The binder covers a surface of the linear gramicidin dehydrogenase LgrE where a largely hydrophobic helical stretch, bearing a tryptophan, lies beside loops that mix aromatic, proline and polar side chains. The binder is a nanobody, and both chains are numbered sequentially, without an antibody numbering scheme. The structures and effects on binding described here are a prediction model's presumably sensible guesses, and none has been measured.

Target sequence: MADDRPVRLHCFAHSGGASPFQNWTVDVGPGVVPVPVLLPGGERRPGEPRVTTHEALIADLLPHFTDVGREPYVLYGHGLGAMVALCVTRALHEAGLPGPALLAVAAWPPPPAPADLPDTRGATDDELLQRLSSRGGVPLTSDEGVWLRAALPVIRADMELAESLHAALGRPSPAGPLRTPLLVISSQENPLARDSATGDWQAWTQGPIHSRTVPGRHFFSGSHELPRLLGRACRVVRRVEAQPVPVG

Starting nanobody: QVQLVETGGGLVQPGGSLRLSCTASGFTFSGANMNWVRQAPGKGLEWLSLISPGSTSISYADSVKGRFTISRDNAKNTLYLQMNSLQPDDTAVYFCARLDIYLSFDGLDFKPHWGQGTQVTVSS

The predicted pose of the binder on its target:
């Protein structure tokens, strides 16, 4: 009876937009509705300034997730989007509010894992380019270096946000670990993101952690495997949440 | 699928002007950052300009500042490049591009989407 309703899969791209998910409605399969999470200054909110701090981000996003007693939902985030999804989940937990039934994360290690995130405050464009080039192994003289240079004016706000989220997520939460189950997604072709992450993620939650690997390296938009995996995970969530509550 | 189609190229004398257009489909154009790049014969890519979705952030390469103007019409899903004071060194294939950018643990990752390009030839 109650399992006819679709599970909402809220998708966080680092860009704050919908384009990475535009073909997902087919691939996630029945019973699942992918819902891109839209950030200020992004694809569908271009007239608003981009947010660059943890506090401003939560103020914008948290009200969308505080509806008590609503249907179960799943959050998915990739890269910066994984940190955003984690911040939302933790904010709900700290407020004593129901969180997502599942948090899926990709392409970001569990905070406060050592990440040499660029310090964007006071950095010149050349300093940022050099740090991004070195970190990504992209020579600035290559064709890929041209694209890196073109990206810099747009990503500065996202890098500042990433820095603020990393700092906030590195601080202990007075509410302790989450209860939310985690799905940690790795890429077969990105060995730096692949390995021990499951164990390190366990410090974040009292819930179970699942690990899965999908093909590709940095671009999930061309792979059908990722949205299919998330669709299956959402259908498991729907089945579990539809079961009668135990006597007690 | 992202599709970008550049038009407006051609032969022009030095000092002349051209206006390039790029018609976009397969994505929400009005929310995307858009770029112009070019590739001269026998040379690598050169980035020229970027415009944000609301036209609130615009930037240019030093080689074209003051001569080229990027603009967009979100209602028509069209990107423009007005090129003035053209010189023989501006001869190239010109491409419009959407750049998907991903900040991840191992750095910045990106995927350009670009069209077939339009030839601009500046010849005396």
């Amino acid at each position: 009876m109650a399992d006819d309703r679709p599970v909402r899969l809220h998708c966080f791209a680092h860009s704050g937009g919908a384009s990475p998910f535009q073909n997902w409605t087919v691939d996630v399969g029945p019973g699942v509705v992918p819902v891109p999470v839209l950030l200020p200054g992004g694809e569908r909110r271009p007239g608003e300034p981009r947010v660059t701090t943890h506090e401003a981000l939560i103020a914008d996003l948290l009200p969308h997730f505080t509806d008590v007693g609503r249907e179960p939902y799943v959050l998915y985030g990739h890269g910066l989007g994984a940190m955003v999804a984690l911040c939302v989940t933790r904010a709900l937990h700290e407020a004593g509010l129901p969180g997502p039934a599942l948090l899926a994360v990709a392409a970001w290690p569990p905070p406060p894992a050592p990440a040499d995130l660029p310090d964007t405050r006071g950095a010149t464009d050349d300093e940022l380019l050099q740090r991004l080039s070195s970190r990504g192994g992209v020579p600035l003289t290559s064709d890929e270096g041209v694209w890196l240079r073109a990206a810099l004016p747009v990503i500065r706000a996202d890098m500042e946000l990433a820095e603020s989220l990393h700092a906030a997520l590195g601080r202990p939460s007075p509410a302790g670990p989450l209860r939310t189950p985690l799905l940690v997604i790795s890429s077969q072709e990105n060995p730096l993101a692949r390995d021990s992450a499951t164990g390190d993620w366990q410090a974040w939650t009292q819930g179970p952690i699942h690990s899965r690997t999908v093909p590709g390296r940095h671009f999930f938009s061309g792979s059908h495997e990722l949205p299919r995996l998330l669709g299956r995970a959402c259908r498991v969530v729907r089945r579990v949440e539809a079961q009668p509550v135990p006597v007690g | 699928q992202v599709q970008l189609v550049e038009t407006g190229g051609g032969l022009v004398q030095p000092g002349g002007s051209l206006r390039l257009s790029c018609t976009a489909s397969g994505f929400t154009f009005s929310g995307a950052n858009m770029n112009w790049v070019r590739q001269a014969p026998g040379k690598g890519l050169e980035w020229l300009s970027l415009i944000s979705p609301g036209s609130t952030s615009i930037s240019y390469a030093d080689s074209v500042k003051g001569r080229f103007t990027i603009s967009r019409d979100n209602a028509k899903n069209t990107l423009y490049l007005q090129m003035n004071s053209l010189q023989p060194d501006d001869t190239a294939v010109y491409f419009c591009a959407r750049l998907d950018i991903y900040l991840s643990f191992d750095g910045l990752d990106f995927k350009p989407h670009w069209g077939q390009g339009t030839q601009v030839t500046v010849s005396s």

Each design adds mutations to the incumbent, the best design so far, which at first is the starting nanobody. Mutated residues always belong to the binder.

What happens with F105->Y and F110->E, both in CDR3? F105 lies against target P109 and A115, and its backbone hydrogen-bonds to target A107 and R135. F110 rests on the target's helical W147 and L148. The design scores below the incumbent. It cannot be placed reliably on the target, so its contacts are unknown, though a charge beside those hydrophobic residues is a plausible cost.

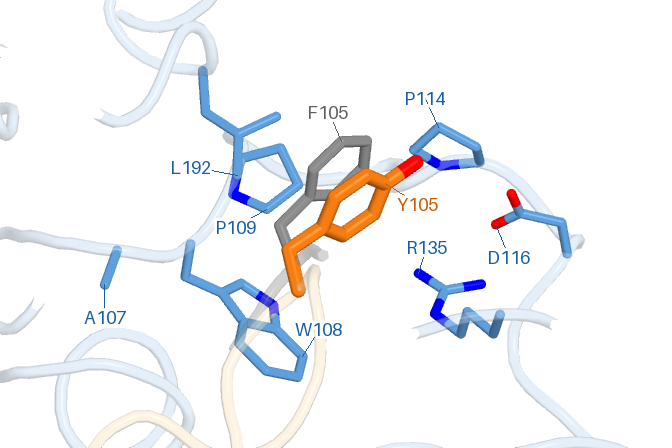
F105->Y near target A107, P109 and R135, with the old side chain gray, the new one orange and target residues blue. Only one of the repeated predictions is pictured each time, with dashes for its possible hydrogen bonds; some don't hold up in repeat predictions, and the text doesn't count them.

How do L99->W and F110->V fare? Both CDR3 residues touch target W147, with L99 also reaching target A151 and F110 target L148. The modelled interaction gets much weaker. No dependable arrangement emerges; tryptophan may crowd the helix while valine covers too little of it.

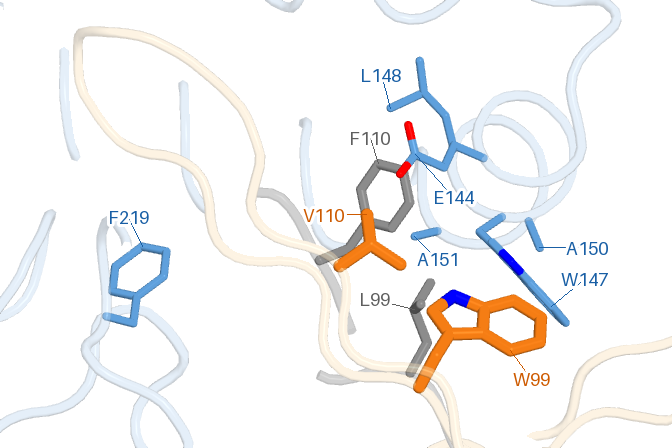
L99->W and F110->V beside target W147, L148, A150 and A151.

What about F105->G with F110->I? These remove the rings that meet target P109 and A115 at one site and target W147 and L148 at the other. The pair is predicted to boost binding greatly, and this design becomes the incumbent. G105 keeps the backbone hydrogen bond to target A107, which binder S104 now touches too. I110 holds target W147 and L148 and adds A151, while binder Y102 leaves target H78 and binder D106 loses its bond to target N190. Glycine may let the loop settle more comfortably, but neither mutation can be credited alone.

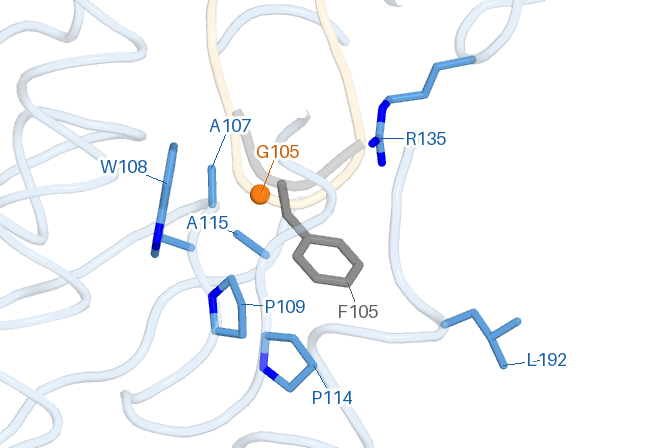
F105->G with target A107, W108, P109, A115 and R135.

How does the calculation treat L99->H and D106->R? In the incumbent, L99 meets target W147, A150 and A151, and D106, also in CDR3, forms a salt bridge with target R194. The design is disfavored. Histidine retains only target A151, and arginine lies against target L192 with no salt bridge. Thinner hydrophobic cover and the reversed charge could both contribute.

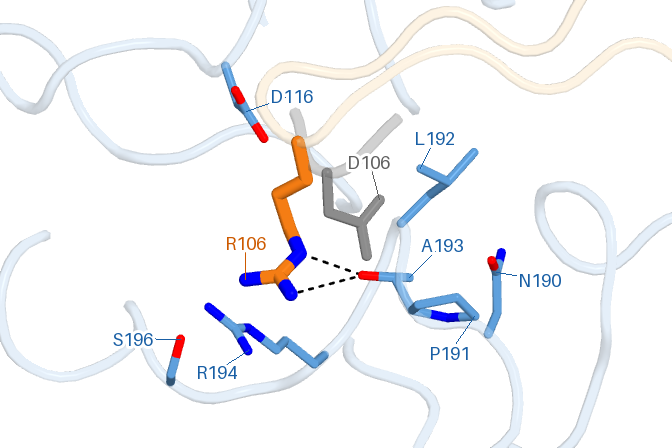
D106->R near target N190, L192 and R194.

What follows from I101->S and P112->Y in CDR3? I101 touches target A151 and V154 and bonds through its backbone to target H14, while P112 sits against target W147. The mutations are predicted to diminish binding. Serine keeps the backbone bond but trades those helix contacts for target I155, tyrosine still meets target W147, and binder I110 loses target A151. A small polar side chain probably suits this hydrophobic patch less well, and losing proline may loosen the loop.

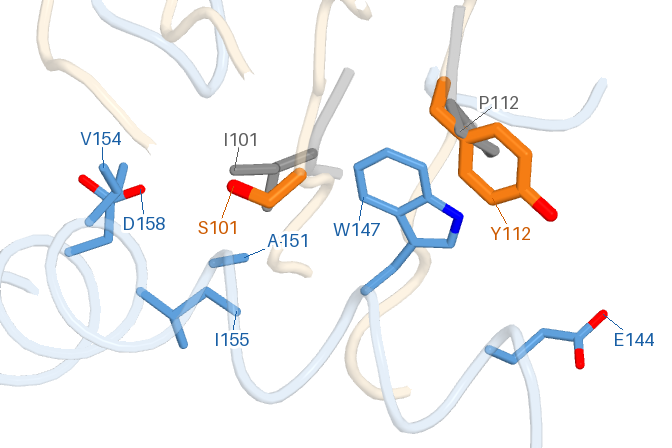
I101->S and P112->Y with target W147, A151, V154 and I155.

Where do L50->V, D106->F and P112->I leave the design? L50 in CDR2 only grazes target A150, D106 pairs with target R194, and P112 contacts target W147. This combination scores below the incumbent. V50 has no consistent partner, F106 exchanges the salt bridge for target A107, W108, P109 and A193, and I112 stays on target W147. Binder L45, W47 and I110 lose target V146, A150 and A151, respectively, which suggests that the new loop contacts do not repay a poorer fit along the helix.

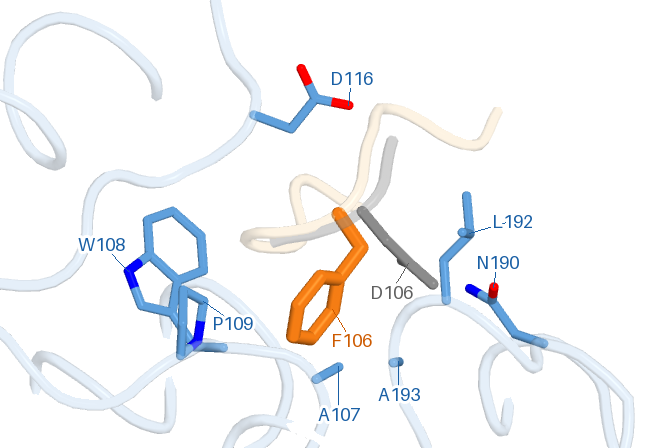
D106->F among target A107, W108, P109 and A193.

What is the effect of S104->Y with P112->L? S104 in CDR3 nestles against target A107, and P112 against target W147. The calculation strongly disfavors the design. With no trustworthy placement, contacts cannot explain this, but tyrosine may lack room and leucine may fail to hold the loop's shape.

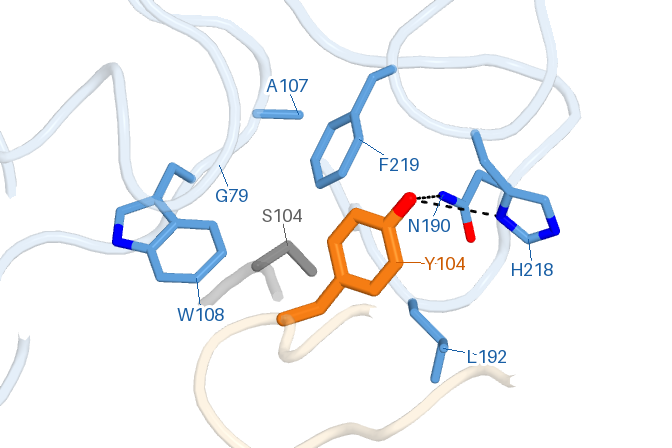
S104->Y near target A107, L192, H218 and F219.

And L108->M with P112->W? Binder L108 in CDR3 touches the target's helical I155, and the proline again starts on target W147. Predicted binding diminishes sharply. The position of the nanobody is uncertain here too. A bulky tryptophan might disturb the cluster of binder residues around target W147, although methionine could share the blame.

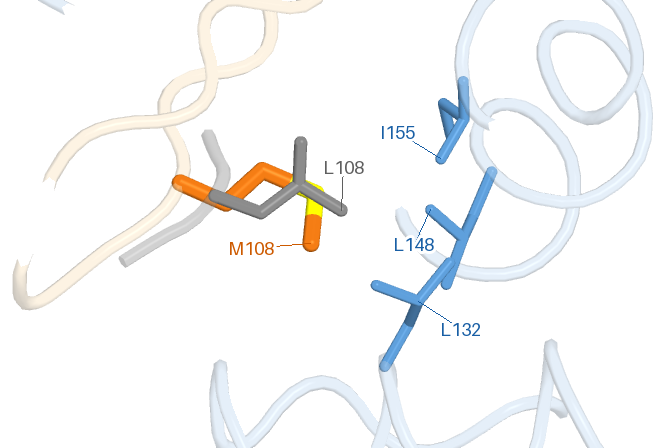
L108->M beside target L132, L148 and I155.

Do G54->F and L99->M change anything? G54 in CDR2 brushes target P46, and L99 covers target W147, A150 and A151. The design scores about level with the incumbent, which stays. Methionine keeps the same partners, so it seems a fair substitute for leucine. F54 lies on target P46 and G47, binder N35 and Y102 gain target A150 and F220, respectively, and binder R98 forms a salt bridge with target E43. These added contacts bring no clear predicted benefit.

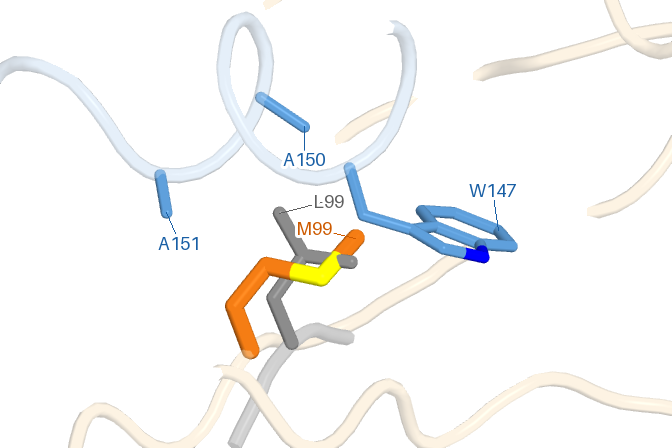
L99->M against target W147, A150 and A151.

How do T28->I, Y102->S and G105->P play out together? T28 in CDR1 hydrogen-bonds to target E43, Y102 in CDR3 touches target H14 and H218, and G105 bonds to the backbone of target A107. The modelled interaction gets weaker. I28 touches target E43 without the bond, S102 meets target F219, and P105 shifts to target W108 and P109. Binder residues 104 and 105 both lose target A107. Proline's rigid backbone, which has no amide hydrogen, may be at fault, though the other mutations also remove contacts.

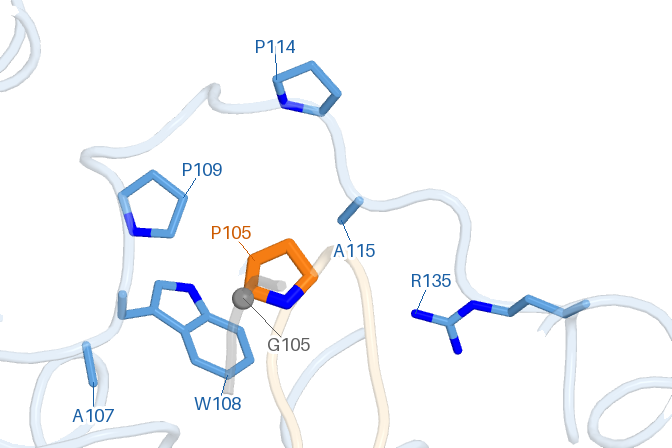
G105->P with target A107, W108 and P109.

What comes of G105->T and D109->L? G105 makes its backbone bond to target A107, and binder D109 in CDR3 hydrogen-bonds to target H218. The design is disfavored by the calculation. Threonine leans on target W108 and P109 without that backbone bond, and leucine finds no lasting partner. Binder D106 gains a bond to target N190, but binder L103 loses its backbone bond to target L80 and its contact with target D158, and binder S104 leaves target A107. The lost hydrogen bonds are a likely cost.

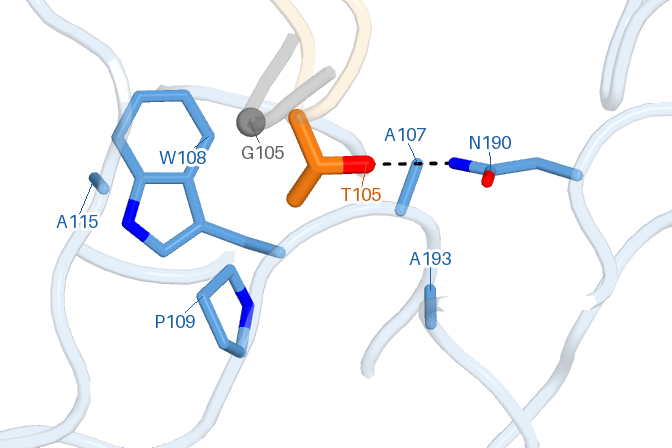
G105->T near target A107, W108, P109 and N190.

How does G105->A do alongside L108->K? The glycine is bonded to target A107, and the leucine rests on target I155. This design scores below the incumbent. Alanine touches target P109, but the backbone bond and binder S104's contact with target A107 vanish, as with proline and threonine. Lysine reaches target L148 and I155. Even a methyl group at binder position 105 may displace the loop, and lysine brings a charge to hydrophobic surroundings.

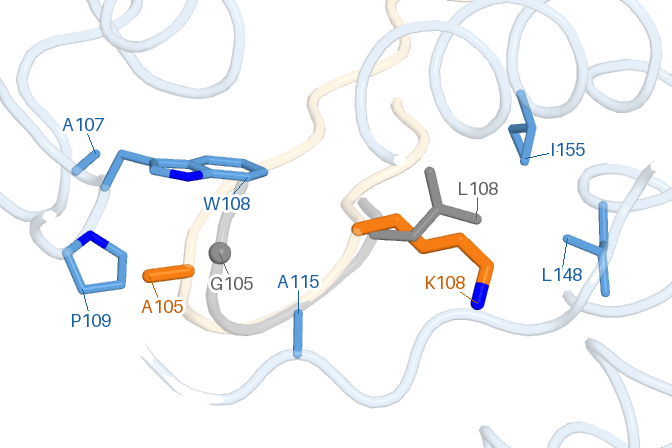
G105->A and L108->K with target A107, P109, L148 and I155.

What if G105->L is paired with P112->L? The original residues engage the backbone of target A107 and the ring of target W147, respectively. The modelled interaction becomes far weaker. No reliable complex is available to inspect, but the result fits the idea that glycine and proline give CDR3 a shape that leucines cannot.

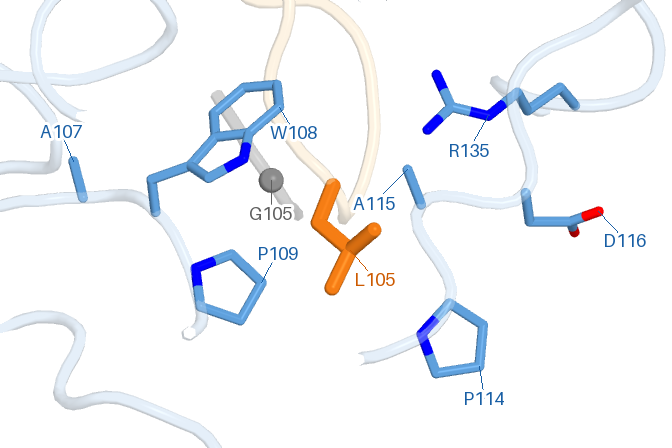
G105->L beside target A107, W108, P109 and R135.

What do S57->I and Y102->L do? S57 in CDR2 has no stable contact with the target, while Y102 lies against target H14 and H218. The calculation favors this design, making it the incumbent. I57 reaches target R50, P153 and V154, and L102 touches target H218 and F219. In CDR1, T28 and S30 gain hydrogen bonds to target Q22 and E43, respectively, although binder I101 and L103 lose their backbone bonds to target H14 and L80. Wider hydrophobic cover of the helix is a plausible reason, but the mutations are not tested separately.

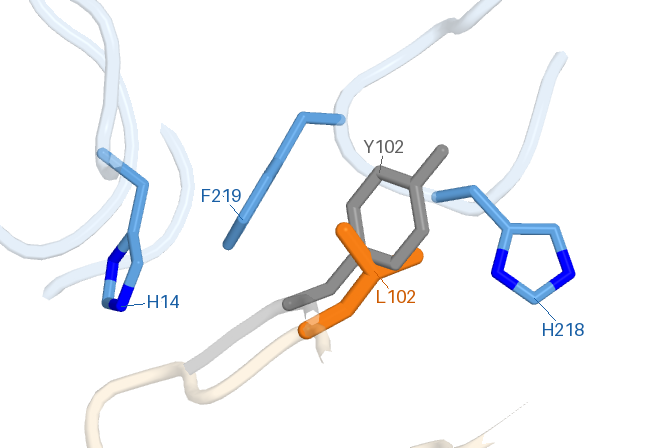
Y102->L with target H14, H218 and F219.

How do L102->S and I110->F compare? L102 contacts target H218 and F219, and I110 contacts target W147, L148 and A151. Predicted binding is essentially unchanged, so neither mutation is kept. Serine meets target H14 and F219, and phenylalanine covers target E144, W147 and L148, with a backbone bond to target H218. Binder L103 regains its bond to target L80 as binder T28 loses its own to target Q22, so gains and losses may cancel.

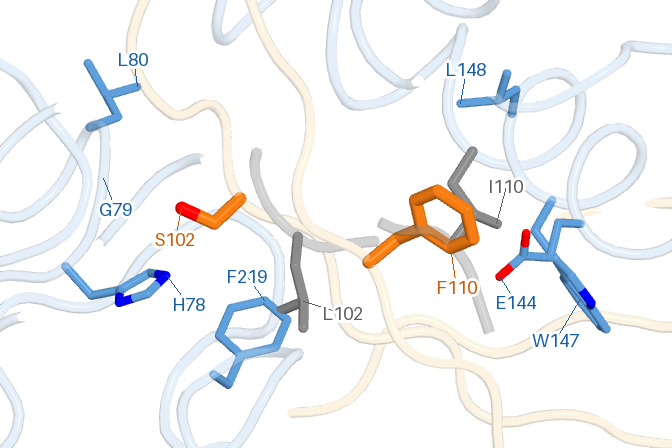
I110->F and L102->S with target L80, E144, W147, L148 and F219.

What results from G54->P, L108->V and I110->F? G54 skims the target loop around G42 and P46, L108 touches target I155, and I110 sits on target W147, L148 and A151. The mutations are predicted to boost binding and are carried forward. Proline settles against target G42 and P46, valine keeps target I155 and adds L132, and phenylalanine spans target E144, W147 and L148. Binder I101 recovers its bond to target H14, while binder S30 and T56 lose theirs to target E43 and G41. Snugger nonpolar packing may outweigh those losses, though each mutation's share is unknown.

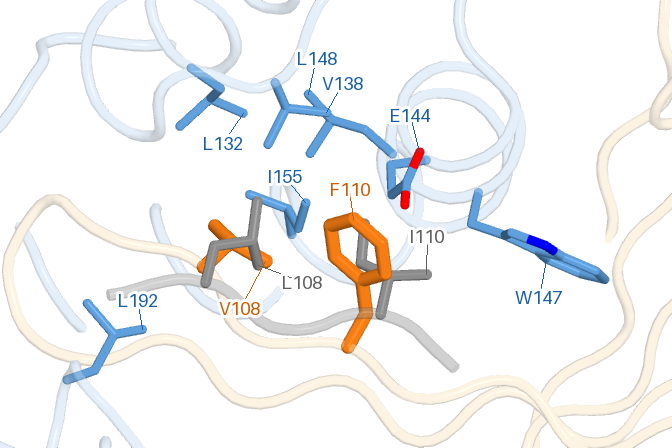
I110->F and L108->V among target L132, E144, W147, L148 and I155.

That design is the best overall and scores far above the start. It carries G54->P, S57->I, Y102->L, F105->G and L108->V, with position 110 back at phenylalanine.

Final nanobody: QVQLVETGGGLVQPGGSLRLSCTASGFTFSGANMNWVRQAPGKGLEWLSLISPPSTIISYADSVKGRFTISRDNAKNTLYLQMNSLQPDDTAVYFCARLDILLSGDGVDFKPHWGQGTQVTVSS

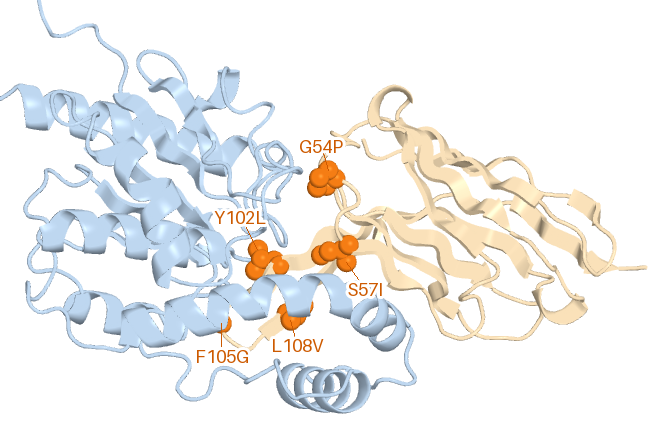
The whole final complex, with the target pale blue, the binder pale orange and side chains that differ from the start as orange spheres.

So what does this target want from a binder? The predictions favor hydrophobic cover of its helical stretch. Target W147 is surrounded by framework V37, L45 and W114 and by CDR3 A97, L99, F110 and P112. On the binder, leucine or methionine suits position 99, phenylalanine or isoleucine suits 110, and isoleucines at 57 and 101 with valine at 108 extend the cover toward target V154 and I155. Against the target's loops, the favored design has proline at 54, leucines at 102 and 103, and the small pair S104 and G105. Its polar anchors include binder D106, now paired with target R135, binder D109, bonded to target N190 and H218, and binder T28, bonded to target Q22.

The predictions lean against enlarging binder residues 104 or 105, replacing P112 or either of those aspartates, putting histidine or tryptophan at 99 or serine at 101, and placing a charge at 108 or 110. Because every design changes several residues at once, each of these preferences is an inference from combinations.